The surface this nanobody covers is a patch of helix, loops and strands, where exposed hydrophobic side chains lie among polar ones. It belongs to a nuclear transport factor 2 family protein from Streptomyces inhibens. All structures and effects on binding described here come from computation, not from laboratory measurement.

Target sequence: MPTEEIPAAQADLLHRMYEIFNTQDVDDLTRAEFHPDVDWPNVLEGKRIHGVDGVLAYWKRQFAVAHPLVRIEGMAAEQDGRIAVHVRQGLRDANGDHWSDGTIDHVYTFRDGKVAHMEVREGTGPA

Starting nanobody: QVQLQESGGGLVQPGGSLRLSCAASGSLSSESYLGWYRQPPGKQREWVATISIFDKTLYADSVKGRFAISRDNAKNTVYLQMNDLKPEDTAVYYCNAIKLGQPSWGQGTQVTVSS

Structure prediction before any mutation:
Amino acid sequence: MPTEEIPAAQADLLHRMYEIFNTQDVDDLTRAEFHPDVDWPNVLEGKRIHGVDGVLAYWKRQFAVAHPLVRIEGMAAEQDGRIAVHVRQGLRDANGDHWSDGTIDHVYTFRDGKVAHMEVREGTGPA
Amino acid sequence: QVQLQESGGGLVQPGGSLRLSCAASGSLSSESYLGWYRQPPGKQREWVATISIFDKTLYADSVKGRFAISRDNAKNTVYLQMNDLKPEDTAVYYCNAIKLGQPSWGQGTQVTVSS
């Protein structure tokens, strides 16, 4: 089995990132946690986003249609140095929370102590 | 994984209207986002519209004001009302459902806008 051990700084960053993301106060998050060249998925439009300003703009657009919630259920270091965060996801609006029945992995690459890449593992494009 | 099937495509004159339907084999009530996409001839597939589980909507600039996405959870169906159709709207239209960032796609329905 892969080790569950992750560098403390990276684990703390990821916990803080999701805590702030869940509050929807994301303006302060992207500069401290994200590499300037971050590569992030735009699931709604089916494409990749490059750069911190692009991620922030995408999140603000996503929040217009739903407020995402993420709960960490585990983390593991991958043999290639990436970190897989095992998450449960939900959506929030003014009337309450809707949690998905399943879980998924958010797989992170760090560069210079910051998040440089995330992919959703098991997501694919059209067949 | 839910199976999706689009219908309602066809040939229509410019300025006309069509309503696309996307029927699911299972419940759509747990899907985070439902969407419509299109692939024009010789081009990459492009996003058209999204509706969230909370019925909030978002549209591509090229269709805003002309297209409307909606859904009927009792019928497990998502719709795309397309008005004031233009030749540029000619494409294969696909619906999808997104759960946990993972899309499930339909097979597509052809829309042709031509004199």
């Amino acid at each position: 089995m892969p080790t569950e051990e992750i560098p403390a700084a990276q684990a703390d960053l990821l916990h803080r990132m999701y805590e702030i993301f869940n509050t929807q106060d994301v303006d302060d998050l992207t500069r401290a946690e994200f590499h300037p060249d971050v590569d992030w998925p735009n699931v709604l439009e089916g494409k990749r986003i490059h750069g911190v300003d692009g991620v922030l703009a995408y999140w603000k657009r996503q929040f217009a249609v739903a407020h995402p919630l993420v709960r960490i259920e585990g983390m593991a270091a991958e043999q290639d140095g990436r970190i897989a965060v095992h998450v449960r996801q939900g959506l929030r609006d003014a009337n309450g929370d809707h949690w998905s029945d399943g879980t998924i992995d958010h797989v992170y690459t760090f560069r210079d102590g910051k998040v440089a890449h995330m992919e959703v593992r098991e997501g694919t494009g059209p067949a | 994984q839910v199976q999706l099937q689009e219908s309602g495509g066809g040939l229509v004159q410019p300025g006309g209207s069509l309503r696309l339907s996307c029927a699911a084999s299972g419940s759509l009530s747990s899907e985070s986002y439902l969407g419509w996409y299109r692939q024009p001839p010789g081009k990459q597939r492009e996003w058209v519209a999204t509706i969230s589980i909370f019925d909030k909507t978002l549209y591509a600039d090229s269709v805003k004001g002309r297209f409307a996405i909606s859904r009927d959870n009792a019928k497990n169906t998502v719709y795309l009302q397309m008005n004031d159709l233009k030749p540029e709207d000619t494409a294969v239209y696909y619906c999808n459902a997104i759960k946990l960032g993972q899309p499930s796609w339909g097979q597509g329905t052809q829309v042709t806008v031509s004199s």

Residues are numbered sequentially along each chain, without an antibody numbering scheme.

At the start, binder Y33 in CDR1 lies against target L44, V65 and A66 and hydrogen bonds to Q62. In CDR2, S52, K56 and L58 meet the target helix at V65 and R61, while I53 and F54 reach target L91. In CDR3, I98 touches target V43, and L100 rests on target Q89 and the stretch from S100 to I104. Framework Y37 and W47 meet the target's L44 backbone and E45, respectively.

Each variant is made from the template, the best design up to that point, and compared with it.

## Variant 1: K99R + L100N

From what the model says, K99R + L100N likely diminishes binding. Both swaps are in CDR3. Neither lysine nor arginine at 99 keeps a lasting hold on the target. L100 sits against target Q89, S100, G102, T103 and I104, which the polar asparagine only grazes. Lost packing may be the cost, despite a new hydrogen bond from the binder's G101 backbone to target Q89, but the swaps are not separated.

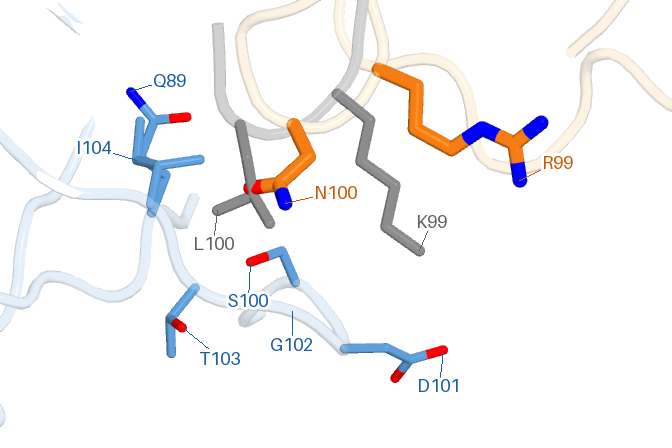
Binder swaps K99R + L100N near target Q89 and S100 to I104, with old side chains in gray, new ones in orange and target residues in blue. Here and below, any dashes link polar atoms that lie close in one sampled model; the text follows the consensus of the predictions, so the two can differ.

## Variant 2: S52K + P103I

As a variant of the template, S52K + P103I is predicted to be a much weaker binder, and the model cannot place it reliably. In the template, S52 nestles against target V65 and hydrogen bonds to its backbone. A long, charged lysine probably fits that close approach poorly. P103 in CDR3 has no regular target contact, though replacing a proline could alter the loop.

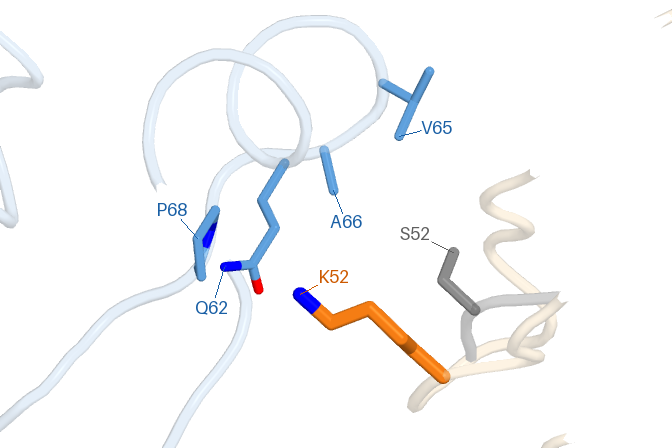
Binder swap S52K beside target Q62, V65, A66 and P68.

## Variant 3: T50R + S52P

Relative to the template, T50R + S52P seems to strongly disfavor the modelled complex, leaving no dependable binding arrangement. Proline lacks the hydroxyl that serine offers the target's V65 backbone, and it constrains CDR2. T50, in the same segment, just brushes target L44, so arginine would bring bulk and charge close to a hydrophobic side chain. Either swap could be responsible.

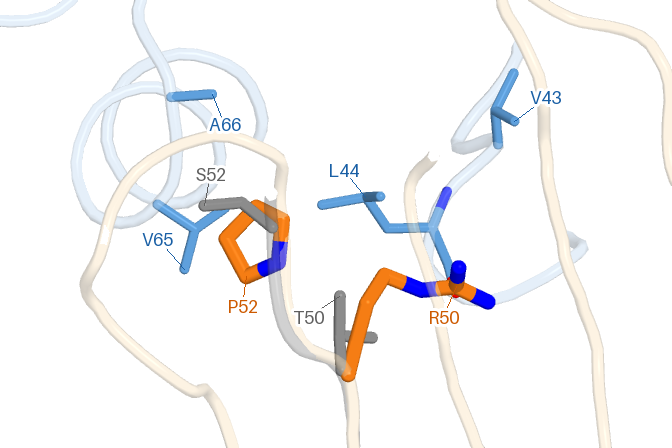
Binder swaps T50R + S52P laid onto the template's pose, with target V43, L44, V65 and A66.

## Variant 4: D55G

With D55G, predicted binding deteriorates versus the template. Neither residue at this CDR2 position makes a sustained contact with the target, so contacts do not explain the loss. Glycine may loosen the loop that presents the neighbouring F54.

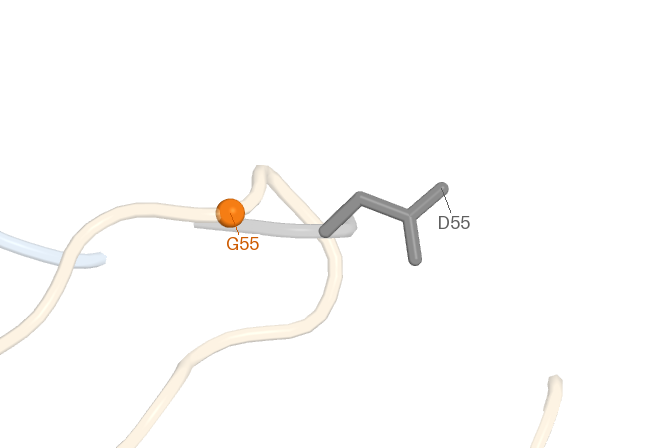
Binder swap D55G, with no target residue close enough to be drawn.

## Variant 5: I53A + L100P

With I53A + L100P in place, the binder is expected to fall far short of the template, and its position on the target becomes uncertain. Alanine removes most of the side chain that meets target L91 and H98. Proline replaces the leucine lying on target Q89 and I104 and restricts the CDR3 backbone. Two contact areas change together, so the blame cannot be divided.

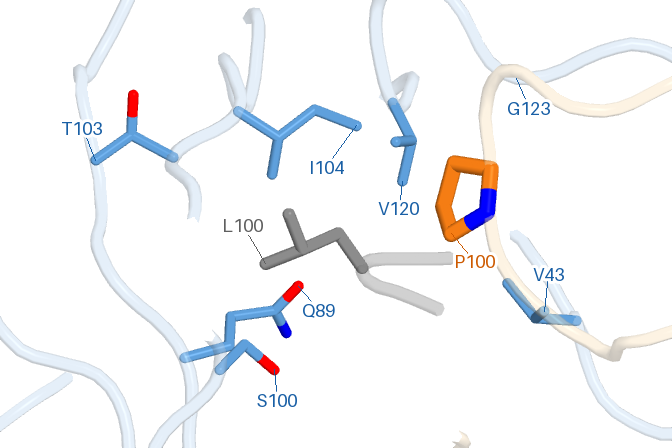
Binder swap L100P laid onto the template's pose, with target residues including V43, Q89 and I104.

## Variant 6: S29T + S52G

The computed change in binding for S29T + S52G is a decrease. Position 29 in CDR1 stays out of steady contact, while glycine at 52 loses the hydrogen bond to target V65 and scarcely reaches it. The binder shifts: its I53 backbone now bonds to the V65 backbone, but Y33 and Y37 lose target L44, and F54 loses A66. This suggests that serine helps set the binder's position, although S29T may contribute.

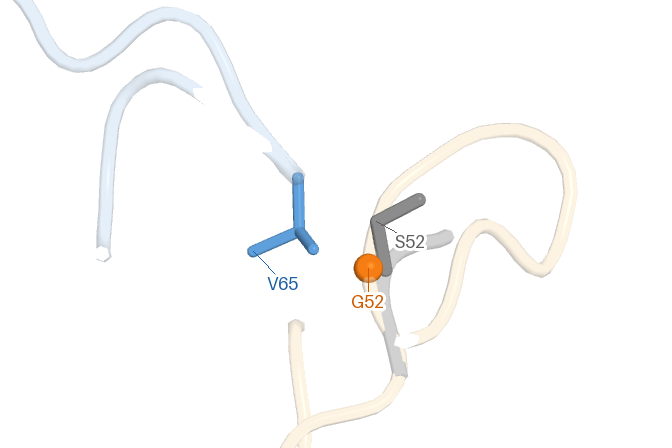
Binder swap S52G beside target V65, with the old binder laid onto the new pose.

## Variant 7: F54V + L100H

According to the model, F54V + L100H likely diminishes binding sharply, and no trustworthy complex emerges. The ring of F54 spreads across target A66, L91, R92 and D93, a span that valine probably cannot cover. Histidine puts a more polar, rigid ring where leucine meets target Q89 and I104. Their separate effects are unknown.

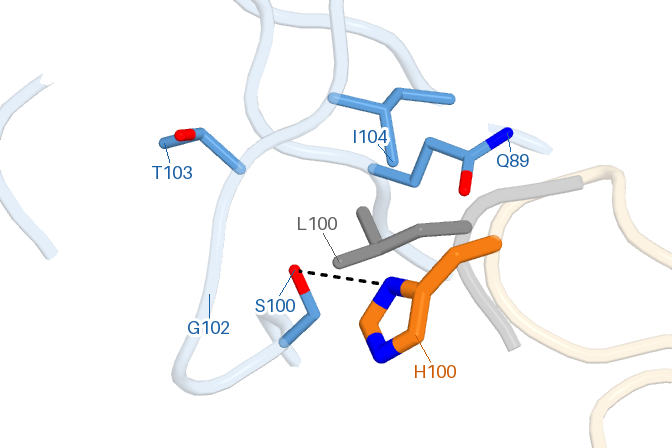
Binder swap L100H near target Q89, S100, G102, T103 and I104.

## Variant 8: S29I

The S29I variant is predicted to bind far more weakly than the template, with no well-defined placement. S29 has no persistent target contact, so the interface offers no direct explanation. A larger, hydrophobic side chain might disturb the shape of CDR1, which carries Y33.

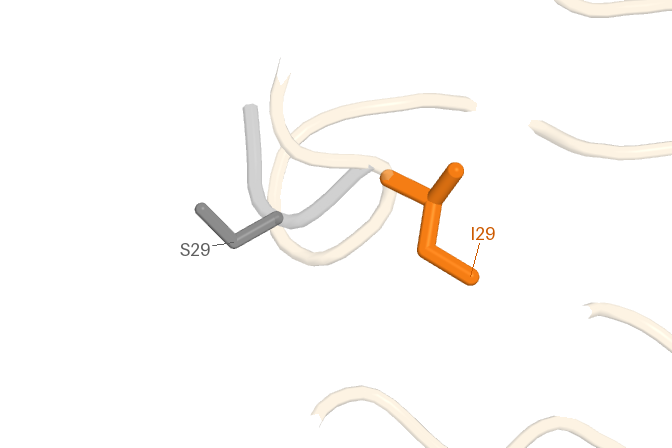
Binder swap S29I laid onto the template's pose, with no target residue close enough to be drawn.

## Variant 9: S29Y + K99L

Compared with the template, S29Y + K99L seems to make complex formation much less favorable in the prediction, and the binder finds no reliable seat. Neither original residue holds on to the target, so contacts again give no answer. Bulk at 29 is a plausible cause, given S29I, but removing the CDR3 charge at 99 may also matter.

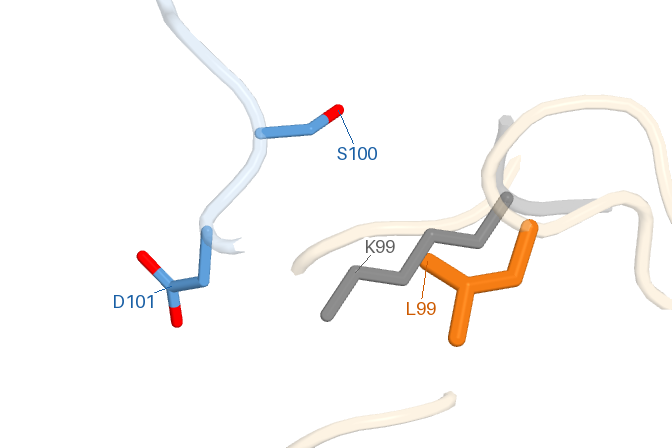
Binder swap K99L laid onto the template's pose, near target S100 and D101.

## Variant 10: T50G + T57S

For T50G + T57S, modelled binding deteriorates greatly, and the arrangement of the complex is left in doubt. These CDR2 threonines only skim the target, T50 at L44 and T57 at V65. Such light contacts hardly account for the loss. Threonine's branched side chain favors extended backbone, so the pair may help support CDR2.

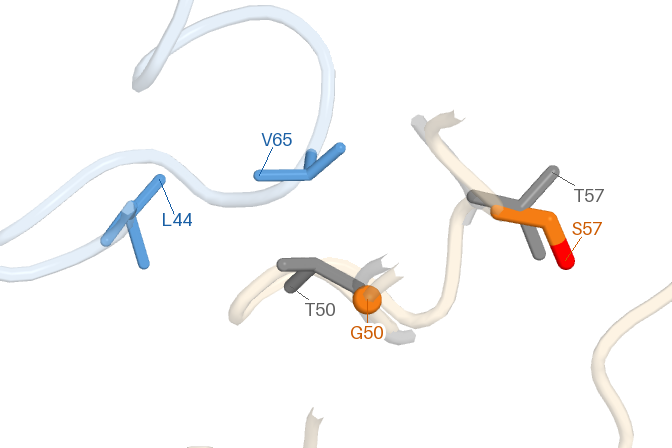
Binder swaps T50G + T57S laid onto the template's pose, with target L44 and V65.

## Variant 11: S52I

Carrying S52I, the binder is predicted to underperform the template by a wide margin, and the model cannot dock it with confidence. This variant isolates position 52. Isoleucine might look a natural partner for target V65, but it adds bulk and cannot form serine's side-chain hydrogen bond. Together with the lysine, proline and glycine variants, it suggests that this spot needs a small hydrogen bond donor.

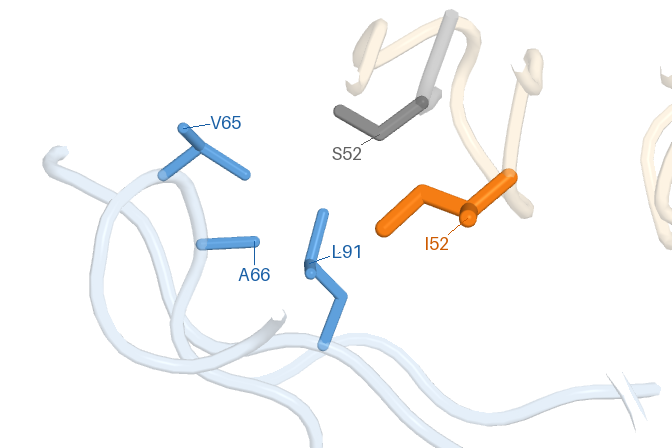
Binder swap S52I beside target V65, A66 and L91.

## Variant 12: L100D + G101S

The predicted change in binding for L100D + G101S is an increase. Aspartate gives up leucine's packing and only grazes target Q89, S100 and I104. Next door, where glycine made glancing contacts, serine touches target V43 and hydrogen bonds to Q89. The binder shifts, with N96 bonding to the target's L44 backbone, Y33 resting on Q62, and W47 trading E45 for R61.

The new hydrogen bonds may outweigh the lost packing, though neither swap is tested alone. Leucine at 100 is evidently dispensable in this setting. The variant becomes the template.

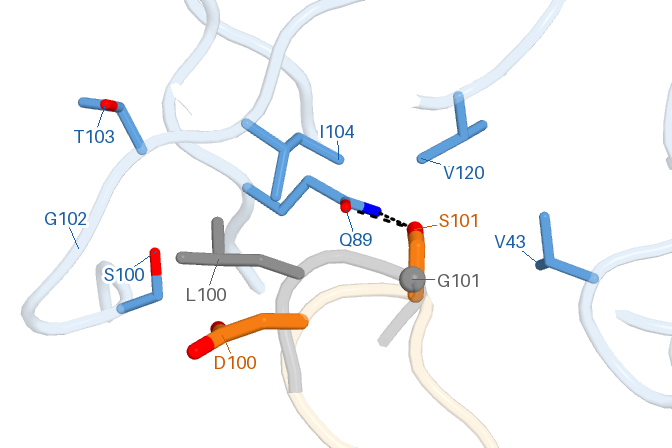
Binder swaps L100D + G101S near target residues including V43, Q89 and I104.

## Variant 13: S32D + I98F

From the model's account, S32D + I98F likely enhances binding. In CDR1, aspartate settles against target L91, which serine only brushed. In CDR3, I98 touches target L44 in the current template, whereas phenylalanine covers both V43 and L44, and binder S101 loses its V43 contact. A broad aromatic ring plausibly suits these adjacent hydrophobic side chains, but D32 may share the credit. Both swaps join the template.

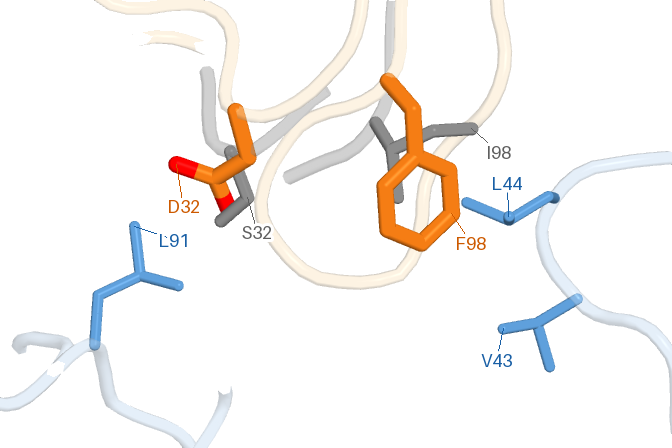
Binder swaps S32D + I98F with target V43, L44 and L91.

## Variant 14: F98I + S101G

As a variant of this template, F98I + S101G is expected to be a far weaker binder. It restores two starting residues while keeping D32 and D100. Isoleucine retains target V43 but not L44, glycine loses the hydrogen bond to target Q89, and binder N96 loses its bond to the L44 backbone.

Several starting contacts return, including hydrogen bonds from binder Y33 and Y37, without making up the difference. F98 and S101 therefore appear important as a pair, and the two aspartates do not suffice. The template stays as it is.

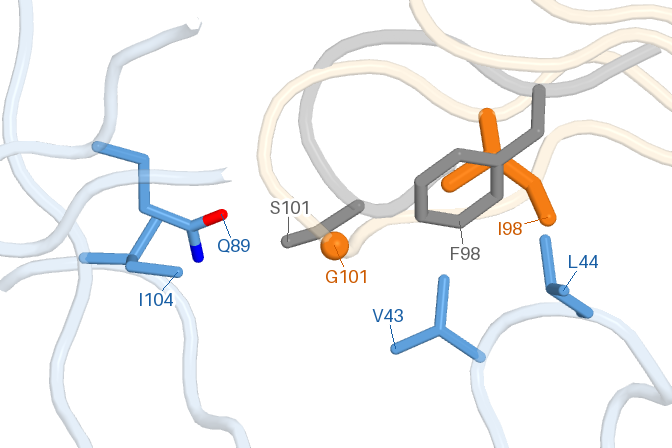
Binder swaps F98I + S101G with target V43, L44, Q89 and I104.

## Variant 15: S52V + K56V

Relative to the template, S52V + K56V seems to weigh heavily against the computed complex, whose geometry becomes unreliable. Both original CDR2 residues touch target V65. Valine at 52 removes the hydrogen-bonding hydroxyl, as isoleucine does, and valine at 56 has less reach than lysine. The result fits a need for serine at 52 and says little about 56 alone.

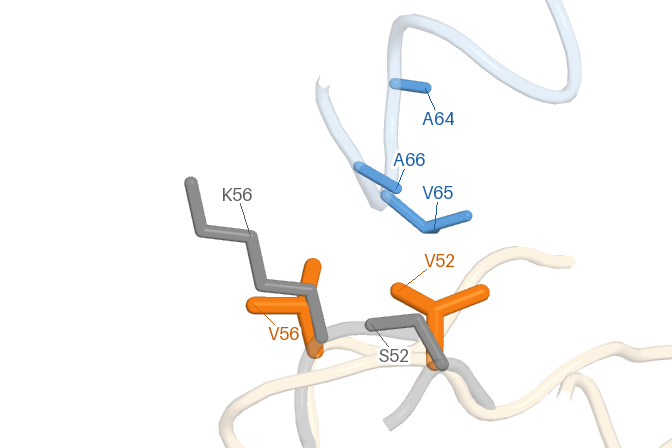
Binder swaps S52V + K56V laid onto the template's pose, with target A64, V65 and A66.

## Variant 16: L58I

With L58I, predicted binding improves over the template. Leucine at this CDR2 position lies against R61 and A64 of the target helix. Isoleucine keeps both and adds V65. The two side chains are equal in size, so branching closer to the backbone probably gives a better fit to the helix surface. The swap is kept.

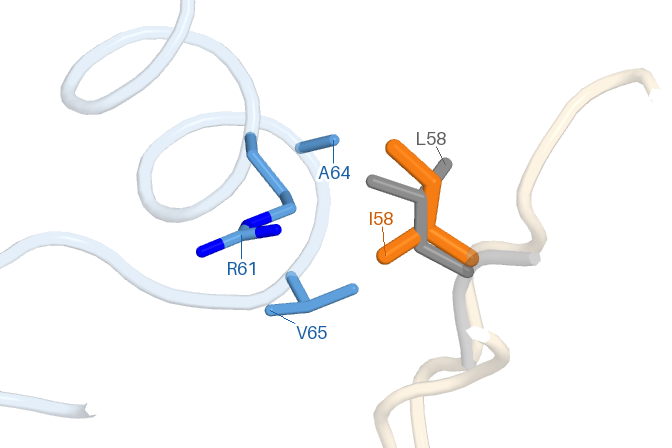
Binder swap L58I against target R61, A64 and V65.

## What this target wants from a binder

The best design overall carries S32D + L58I + I98F + L100D + G101S. It is predicted to bind far better than the start, and the model is confident in its interface.

Final nanobody: QVQLQESGGGLVQPGGSLRLSCAASGSLSSEDYLGWYRQPPGKQREWVATISIFDKTIYADSVKGRFAISRDNAKNTVYLQMNDLKPEDTAVYYCNAFKDSQPSWGQGTQVTVSS

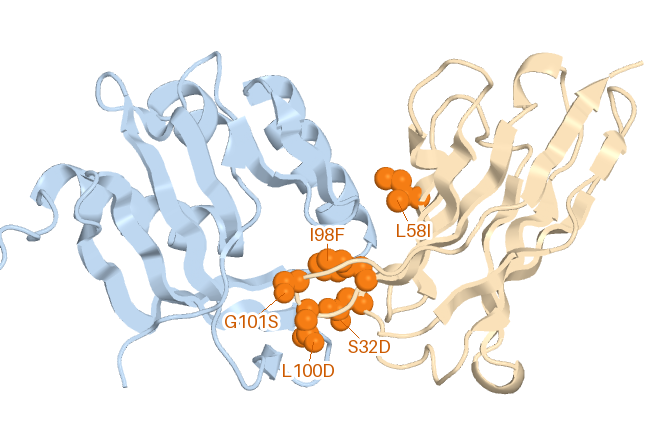
The whole final complex, with the target in pale blue, the binder in pale orange and side chains that differ from the start as orange spheres.

At the target helix, the predictions favor a small hydrogen bond donor at binder position 52, serine, directed at the V65 backbone. Around it they favor close packing from I58, supported by Y33, K56 and W47.

At the target's V43 to E45 loop, they favor hydrophobic cover from an aromatic F98, with N96 bonding to the L44 backbone. Binder P103 also meets L44, while Y37 and W105 lie against E45. Near target L91, the favored design keeps the ring of F54 and adds D32.

The support for D32, F98, D100 and S101 comes from paired swaps. The small, polar S101 is worth keeping alongside F98, although its bond to target Q89 is not among the final design's main contacts.

The predictions argue against replacing S52, putting a bulky hydrophobic residue at 29 or glycine at 55, and trimming T50 and T57 together. Residues with little or no target contact can still matter, perhaps by holding the loops in shape.